# Reading an antibody interface with aspartate 1-decarboxylase

The target is aspartate 1-decarboxylase: MRRWLLKSKLHRARVTGTEKDYEGSISIDAALLSEADIAVGEQVQVVNVTNGERFETYTIEGESRQMELNGAAARLAETGDVIIVISYGLYVKDEQPEPTVLLLDEENRISERE

The starting binder is an antibody Fv: VH: QVQLVQSGAEVKKPGASVKVSCKASGYPFRFYPMHWVRQAPGQGLEWMGYIYPLISKAKYNEKFRGKATMTSDTSASTAYMELSSLRSDDTAVYYCARPARGSNFFGYWGQGTTVTVSS VL: DIVMTQSPSTLSASVGDRVTITCKASQDVYKDLAWYQQKPGKAPKLLISDASSLQSGVPSRFSGSGSGTEFTLTISSLQPDDFATYFCQQADDIPYTFGQGTKLEIK

Predicted starting complex, target first:
């Protein structure tokens, strides 16, 4: 038996841009992806704390401190919105993963590791 | 292993254009941006911008907007940079470079393409 | 644009010396700084990322430190192969910018 369990979370990231004309994805600072153990192309759930929207997309490496929603997802957020980026892993029964949770400051830098 | 192989040296007259290629291998080409960095003779390094093939995004250092055009051909795993309206101060070595995985710093570089603009 | 200023511009040292090159940013760049080595006719080689993270295959005599606006590259025991020009680069904000370079000459 396998279960989806929390693997990684970027908590309270700030949206730095939206680009409706780009292919669907979320562009995230490459160093943040690495610190959060999120692979390029990995599916993530995005929760917009500011407006209540919730959706799925996939990650691509972005510029320093970048948090940009591309494609259709760009319609679900605005620059300055606060979001949570969540990655789940598929684990076998009795695995007890230790999720990586990163709290971000207003510049999308890591302020706390939980 | 990641390899970036650039097109050969070019000698051009002022007012001409040049298109430099950078053929990539050893990684999924469309998932990483390709950056361009120039180095004038005896000078330091200048970041020019990038092309991101997956999302069809080009981003330019404002200094080079209108001078450089960055494109890619995913089927050929090749990035291109075209320089227009060449002047003598465009004489430089032009590098393509790719960030190291999980980084914004350039872990992989092409061998460089020398562009010489002389009358 | 963030201006990166290296010092010294040229450094002469002997094999076995400890050398230090400094890089100053015109504004806070957090730890988003790299060091590159460049030999004549060659592309730059990434030595250190994120101020202090040594790249794979780079000798342990190289080290980096600093955060914010001031950073250093240290070579603990200079070897003949270390004759080169060294550049710092910030990646905190677009456009990415490089220091003007430090030429390390072996006496």
């Amino acid at each position: 038996m396998r279960r989806w369990l929390l693997k990684s979370k970027l908590h309270r990231a700030r949206v730095t841009g939206t680009e409706k004309d780009y292919e669907g994805s979320i562009s995230i600072d490459a160093a943040l992806l690495s610190e959060a153990d999120i692979a390029v192309g990995e599916q993530v759930q995005v929760v917009n704390v500011t407006n209540g929207e919730r959706f799925e997309t996939y990650t691509i490496e972005g510029e320093s401190r970048q948090m940009e929603l591309n494609g259709a997802a760009a319609r679900l957020a605005e620059t300055g919105d606060v979001i949570i980026v969540i990655s789940y892993g598929l684990y076998v029964k009795d695995e007890q993963p230790e999720p990586t949770v990163l709290l971000l400051d207003e510049e999308n830098r890591i302020s706390e590791r939980e | 292993q990641v390899q970036l192989v650039q097109s050969g040296a070019e000698v051009k007259k002022p007012g001409a254009s040049v298109k430099v290629s950078c053929k990539a291998s050893g990684y999924p080409f469309r998932f990483y941006p390709m950056h361009w960095v120039r180095q004038a003779p005896g000078q330091g390094l200048e970041w020019m911008g990038y092309i991101y093939p997956l999302i069809s995004k080009a981003k330019y250092n404002e200094k080079f907007r209108g001078k450089a055009t960055m494109t890619s051909d995913t089927s050929a795993s090749t990035a291109y940079m075209e320089l227009s309206s060449l002047r003598s101060d465009d004489t430089a070595v032009y590098y393509c470079a790719r960030p190291a995985r999980g980084s914004n710093f350039f872990g992989y570089w092409g061998q460089g393409t020398t562009v010489t603009v002389s009358s | 644009d963030i201006v990166m200023t290296q010092s010294p511009s040229t450094l002469s040292a002997s094999v076995g010396d400890r050398v230090t090159i400094t890089c100053k940013a015109s504004q806070d760049v957090y730890k988003d700084l790299a060091w590159y080595q460049q030999k004549p006719g060659k592309a730059p080689k990434l030595l250190i990322s994120d101020a202090s993270s040594l790249q794979s295959g780079v000798p342990s005599r190289f080290s980096g430190s600093g955060s914010g606006t001031e950073f250093t590259l240290t070579i603990s025991s200079l070897q003949p192969d270390d004759f080169a020009t060294y550049f710092c680069q910030q990646a905190d904000d677009i456009p990415y910018t490089f220091g003007q370079g430090t030429k390390l000459e072996i006496k």

The site centres on a target strand carrying Ile60, Glu61 and Gly62, and the following loop from Glu63 to Gln66. Around them lie Val40 and Tyr58, the acidic Glu19, Glu23 and Glu68, and the basic Arg109.

Binder residues are marked HC (heavy chain) or LC (light chain) and numbered sequentially along each chain; unmarked residues belong to the target. Every structure, and every gain, loss or unchanged result, is computed rather than measured. Each candidate is made from and compared with the reference, the best design so far.

## 1. HC 59, HC 103 and LC 94

What happens if we change HC lysine 59 to arginine, HC serine 103 to tyrosine and LC isoleucine 94 to histidine?

Predicted affinity is far lower. In the reference, HC Lys59 forms a salt bridge with Glu63, LC Ile94 rests against that glutamate, and HC Ser103 grazes Ala30. The candidate cannot be placed reliably, so crowding by larger side chains is only a guess.

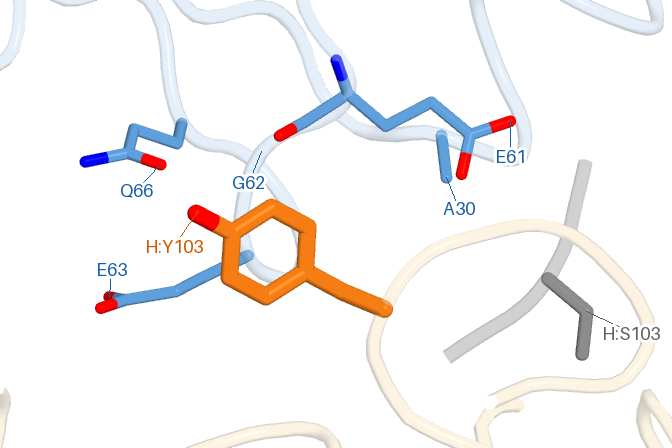
HC serine 103 to tyrosine, overlaid on the reference pose near Ala30 and Glu61, with the old side chain gray, the new orange and target residues blue. The close-ups each come from a single predicted structure, whose polar contacts are dashed; the text counts only contacts that most of the models share.

## 2. HC 59, LC 30 and LC 94

How about HC lysine 59 to aspartate, LC tyrosine 30 to aspartate and LC isoleucine 94 to tyrosine?

These replacements are predicted to diminish binding sharply. The original residues meet Glu63 and, in the case of LC Tyr30, Arg109. No dependable structure emerges, though HC Asp59 might repel the glutamate that lysine attracts.

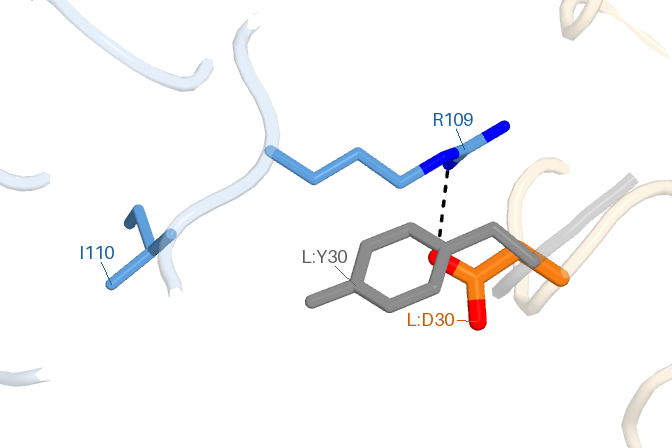
LC tyrosine 30 to aspartate, with Arg109 and Ile110.

## 3. HC 57 and HC 103

What follows from HC lysine 57 to serine with HC serine 103 to lysine?

Predicted affinity is much lower, so the start remains the reference. Serine is probably too short to reproduce the packing of HC Lys57 against Tyr22, and cannot form its salt bridge with Glu68. With the binding geometry uncertain, we cannot say what HC Lys103 does.

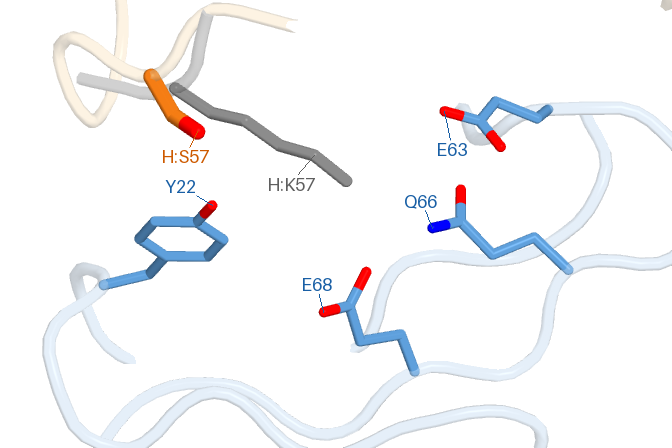
HC lysine 57 to serine, overlaid on the reference pose near Tyr22 and Glu68.

## 4. HC 31 and HC 33

In CDR-H1, what do HC phenylalanine 31 to isoleucine and HC proline 33 to leucine do?

They are predicted to boost binding, and both enter the reference. HC Ile31 keeps the contact with Val40, adds Ile60 and hydrogen-bonds to Glu61, backbone to backbone. Where proline made no lasting contact, HC Leu33 lies against Glu61 and Gly62 and bonds to Glu61 through its backbone.

Proline lacks an amide hydrogen, so replacing it plausibly helps the loop engage this strand. Elsewhere, HC Arg30 gains a salt bridge with Glu23, while some CDR-H3 contacts disappear.

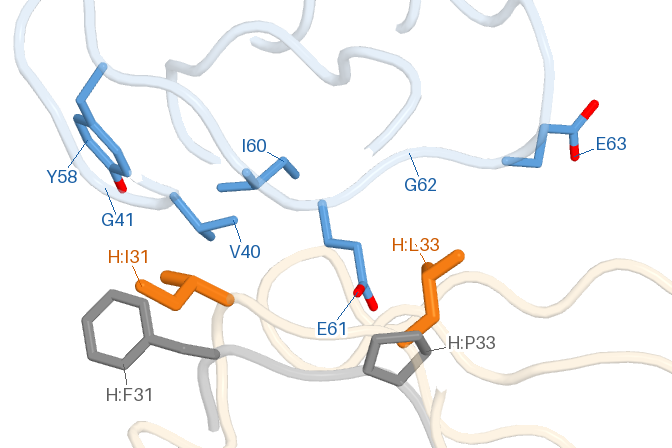
HC phenylalanine 31 to isoleucine and HC proline 33 to leucine, with Val40, Ile60 and Glu61.

## 5. HC 54, HC 55 and LC 96

Where do HC leucine 54 to alanine, HC isoleucine 55 to phenylalanine and LC tyrosine 96 to aspartate take us?

Predicted affinity is lower. HC Ala54 gives up leucine's packing against Glu23, Tyr58 and Ile60, and LC Asp96 loses tyrosine's hydrogen bonds to Ser64. HC Phe55 reaches beyond Tyr22 to Glu23, Ile60 and Asn70, apparently without compensating.

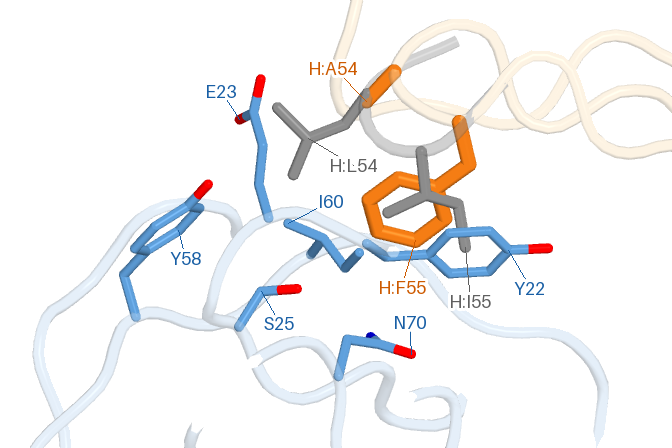
HC isoleucine 55 to phenylalanine and HC leucine 54 to alanine, with Tyr22, Tyr58 and Ile60.

## 6. HC 32 and HC 50

What would you expect from HC tyrosine 32 to tryptophan and HC tyrosine 50 to valine?

The pair is predicted to diminish binding. HC Trp32 touches Val40 and Glu61 just as tyrosine does. The likelier cost is HC Val50, which lacks the hydroxyl that bonded to Glu63 and now scarcely reaches it.

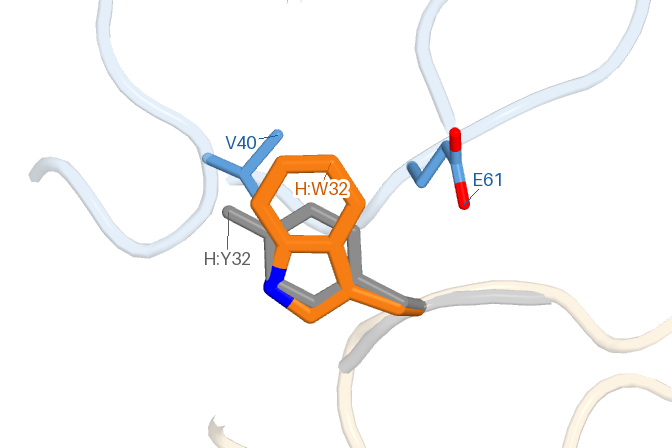
HC tyrosine 32 to tryptophan, with Val40 and Glu61.

## 7. LC 30 and LC 96

How does the design respond to LC tyrosine 30 to glycine and LC tyrosine 96 to lysine?

Its predicted affinity is lower. Glycine leaves no ring to lie against Arg109. LC Lys96 exchanges hydrogen bonds with Ser64 for a salt bridge with Glu63, but HC Tyr50 and HC Lys59 lose their bonds to that glutamate. The new charge may simply displace existing partners.

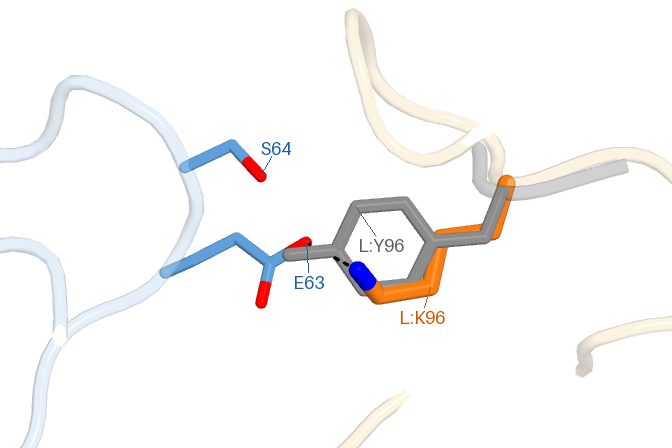
LC tyrosine 96 to lysine, with Glu63 and Ser64.

## 8. HC 33 and LC 30

What if we change HC leucine 33 to asparagine and LC tyrosine 30 to aspartate?

This is predicted to diminish binding, leaving candidate 4 as the reference. HC Asn33 keeps the backbone bond to Glu61 but loses leucine's packing, and neighbouring HC Ile31 lets go of Ile60 and Glu61. Despite its complementary charge, LC Asp30 only brushes Arg109, perhaps for lack of reach.

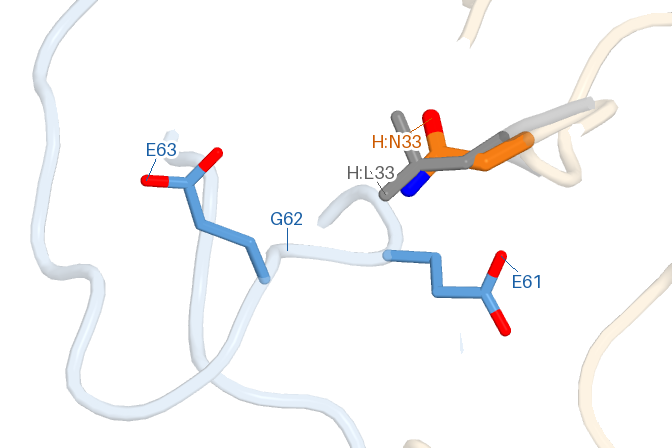
HC leucine 33 to asparagine, with Glu61 and Gly62.

## 9. HC 32 and HC 52

What comes of HC tyrosine 32 to leucine with HC tyrosine 52 to lysine?

Predicted affinity is far higher, and this becomes the reference. In CDR-H2, HC Lys52 preserves tyrosine's hydrogen bonds to Ser27 and Gln66 and trades ring packing for a salt bridge with Glu68. A flexible amine seems well suited to this polar, acidic spot. HC Leu32 still meets Val40 and Glu61, while HC Arg98 gains a salt bridge with Glu61.

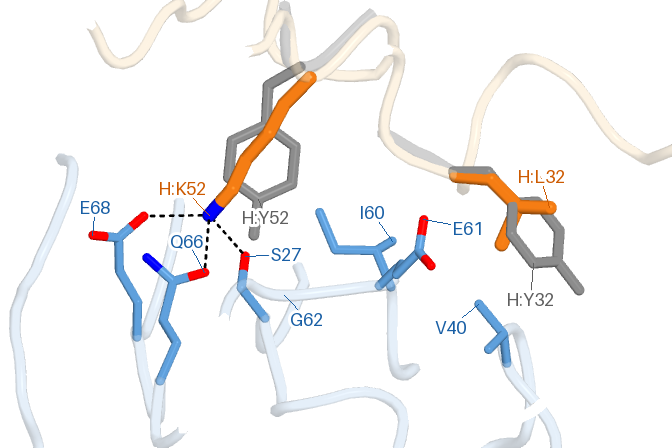
HC tyrosine 52 to lysine and HC tyrosine 32 to leucine, with Ser27, Val40, Gln66 and Glu68.

## 10. HC 31 and HC 52

How do HC isoleucine 31 to phenylalanine and HC lysine 52 to glutamine compare?

Predicted affinity is about the same, and the reference stays. HC Phe31 swaps Ile60 for Tyr58 while keeping the backbone bond to Glu61. HC Gln52 drops lysine's polar contacts and leans on Ile60. HC Lys57 picks up Glu68, which may offset the loss.

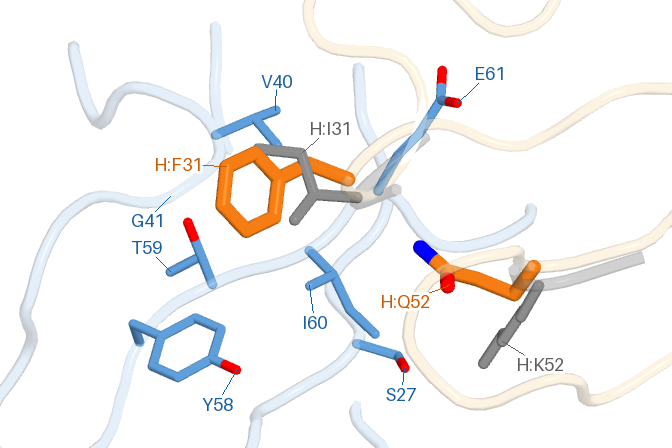
HC isoleucine 31 to phenylalanine and HC lysine 52 to glutamine, with Val40, Tyr58 and Ile60.

## 11. HC 31 and HC 32

And HC isoleucine 31 to phenylalanine with HC leucine 32 to tyrosine?

Predicted binding hardly moves. The rings preserve the existing packing and HC Phe31 adds Tyr58, while HC Arg30 and HC Arg98 lose their salt bridges. This suggests that HC Leu32 was not the main source of candidate 9's gain.

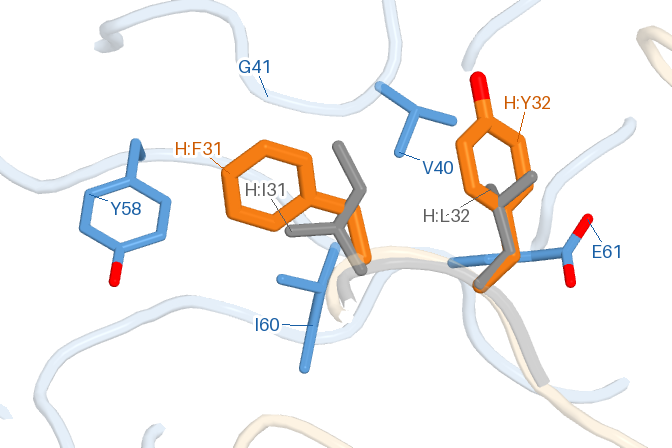
HC isoleucine 31 to phenylalanine and HC leucine 32 to tyrosine, with Val40, Tyr58 and Glu61.

## 12. HC 31, HC 32 and HC 52

What if we combine HC isoleucine 31 to phenylalanine, HC leucine 32 to tyrosine and HC lysine 52 to glutamine?

Again, predicted affinity is essentially unchanged. HC Phe31 leaves Val40 for Tyr58, HC Tyr32 keeps leucine's partners, and HC Gln52 settles against Ile60 as HC Lys57 takes over Glu68. This candidate differs from the start only by HC Leu33 and HC Gln52, so those together suffice for roughly the whole predicted gain so far.

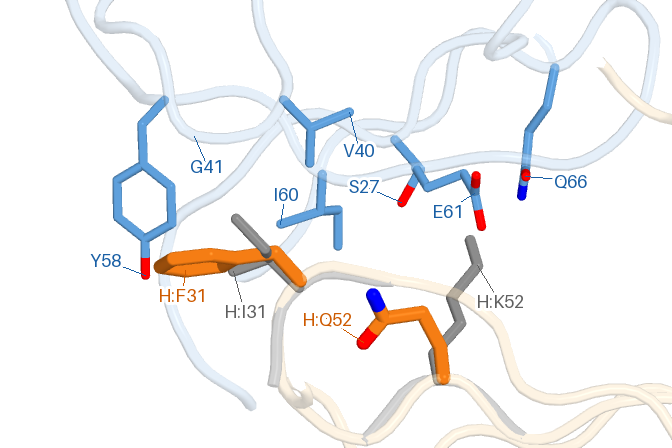
HC isoleucine 31 to phenylalanine and HC lysine 52 to glutamine, with Tyr58, Ile60 and Glu61.

## 13. HC 31, HC 52 and HC 101

What does HC arginine 101 to tyrosine do alongside HC isoleucine 31 to phenylalanine and HC lysine 52 to glutamine?

The set leaves predicted affinity about level. HC Phe31 and HC Gln52 behave as in candidate 10. HC Arg101 has no stable target partner and tyrosine merely skims Ser34, so this CDR-H3 position appears to contribute little here.

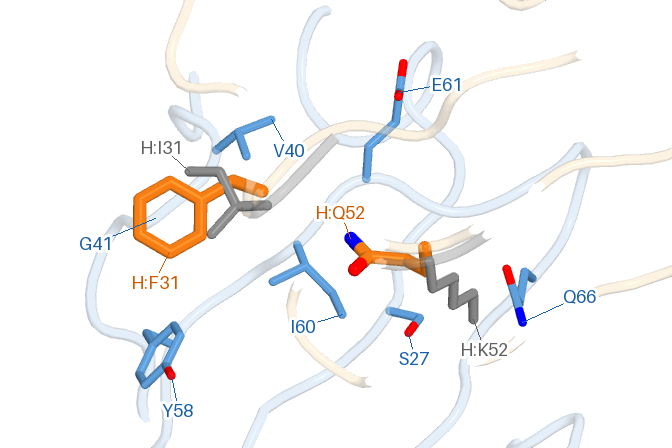
HC isoleucine 31 to phenylalanine and HC lysine 52 to glutamine, with Ser27, Val40, Tyr58 and Ile60.

## 14. HC 33, HC 54 and HC 98

How would you rank HC leucine 33 to methionine, HC leucine 54 to arginine and HC arginine 98 to glutamate?

Together they are predicted to diminish binding greatly. HC Met33 shifts toward Glu63, and both it and HC Ile31 lose their backbone bonds to Glu61. HC Glu98 puts a negative charge beside Glu61 in place of a salt bridge, probably repelling it. HC Arg54 pairs with Glu23 but gives up Tyr58.

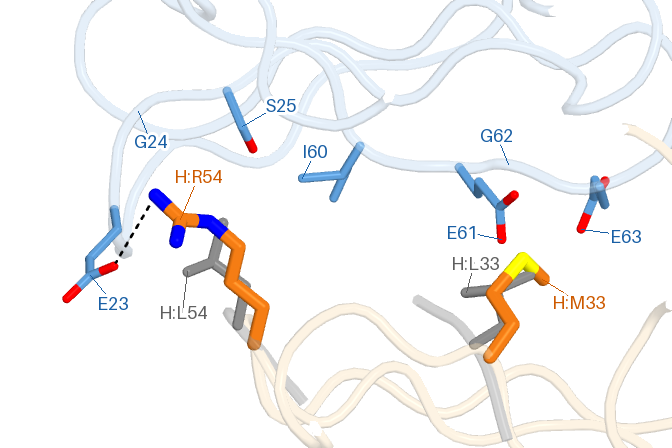
HC leucine 54 to arginine and HC leucine 33 to methionine, with Glu23, Ile60 and Glu61.

## 15. HC 57 and HC 104

What about HC lysine 57 to tyrosine and HC asparagine 104 to serine?

Predicted affinity is lower. In this reference HC Lys57 forms a salt bridge with Glu19, which tyrosine reduces to packing. The shorter HC Ser104 bonds to Ser64 but loses asparagine's bond to Asp29. Both replacements remove a polar partner from a target carboxylate, a plausible cost.

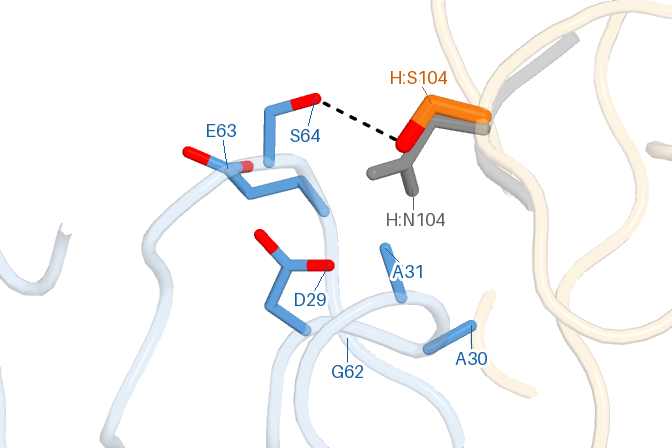
HC asparagine 104 to serine, with Asp29 and Ser64.

## 16. HC 59, LC 92 and LC 94

What results from HC lysine 59 to proline, LC aspartate 92 to glutamine and LC isoleucine 94 to aspartate?

They are predicted to diminish binding, so candidate 9 remains the reference. Glu63 loses its lysine partner and faces the probably repulsive LC Asp94 instead of isoleucine. LC Gln92 reduces the salt bridge with Arg109 to a hydrogen bond and loses its backbone bond to Ser64.

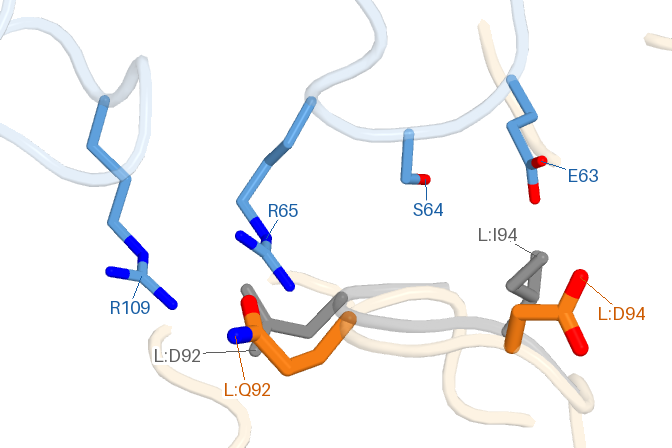
LC aspartate 92 to glutamine and LC isoleucine 94 to aspartate, with Glu63, Arg65 and Arg109.

## 17. HC 32, HC 99 and LC 32

How do HC leucine 32 to tyrosine, HC proline 99 to tyrosine and LC aspartate 32 to lysine fare?

Predicted affinity is higher, and all three are kept. Where proline only grazed Glu61, HC Tyr99 lies against it and Ala30. HC Tyr32 retains Val40 and Glu61, and LC Lys32 just reaches Ala31, where aspartate had no steady partner. LC Tyr30 gains a hydrogen bond to Arg109, while HC Arg98 loses its salt bridge. The added packing may explain the gain, though no candidate isolates it.

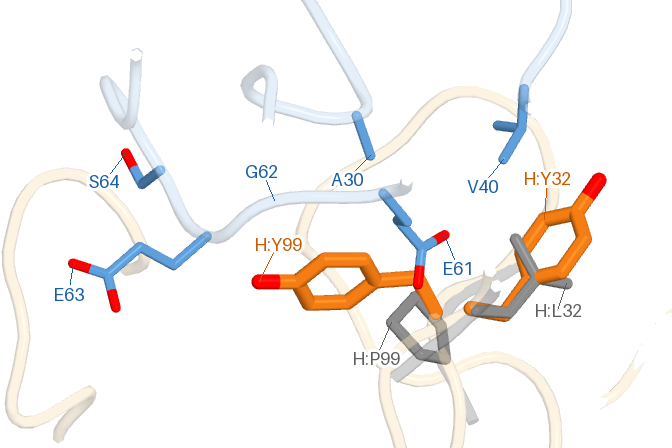
HC leucine 32 to tyrosine and HC proline 99 to tyrosine, with Ala30, Val40 and Glu61.

## What the target wants

Candidate 17 is the best overall, with predicted affinity far higher than the start: VH: QVQLVQSGAEVKKPGASVKVSCKASGYPFRIYLMHWVRQAPGQGLEWMGYIKPLISKAKYNEKFRGKATMTSDTSASTAYMELSSLRSDDTAVYYCARYARGSNFFGYWGQGTTVTVSS VL: DIVMTQSPSTLSASVGDRVTITCKASQDVYKKLAWYQQKPGKAPKLLISDASSLQSGVPSRFSGSGSGTEFTLTISSLQPDDFATYFCQQADDIPYTFGQGTKLEIK

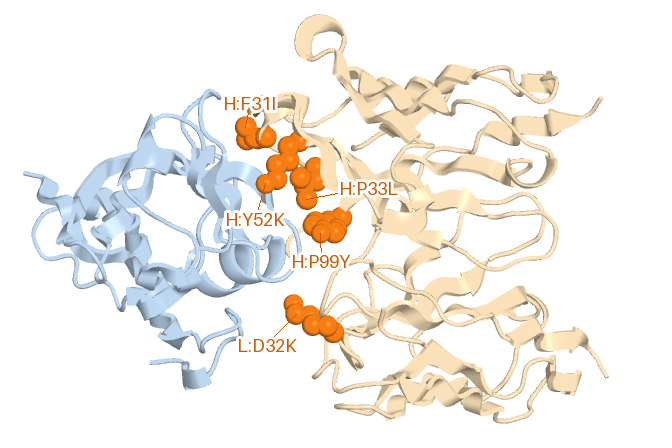
The whole final complex, with the target pale blue, the binder pale orange and side chains that differ from the start as orange spheres.

Along the Ile60 to Gly62 strand, the predictions favor backbone hydrogen bonds from CDR-H1, supported by leucine at HC 33. HC 31 accepts isoleucine or phenylalanine, and HC 32 leucine or tyrosine. HC Leu54 and HC Tyr99 extend the packing. At HC 52, flexible polar lysine or glutamine appears preferable to tyrosine, and a charge is not essential.

Around the following loop, they favor HC Tyr50, HC Lys59 and LC Ile94 at Glu63, LC Tyr96 at Ser64, and LC Tyr30 and LC Asp92 at nearby Arg109. HC Lys57 and HC Asn104 supply partners for other target carboxylates.

Because the replacements come in groups, these individual preferences remain inferences. Taken together, the predictions argue against placing acids beside Glu61 or Glu63, shrinking side chains that already pack well, or gaining a salt bridge at the expense of established contacts.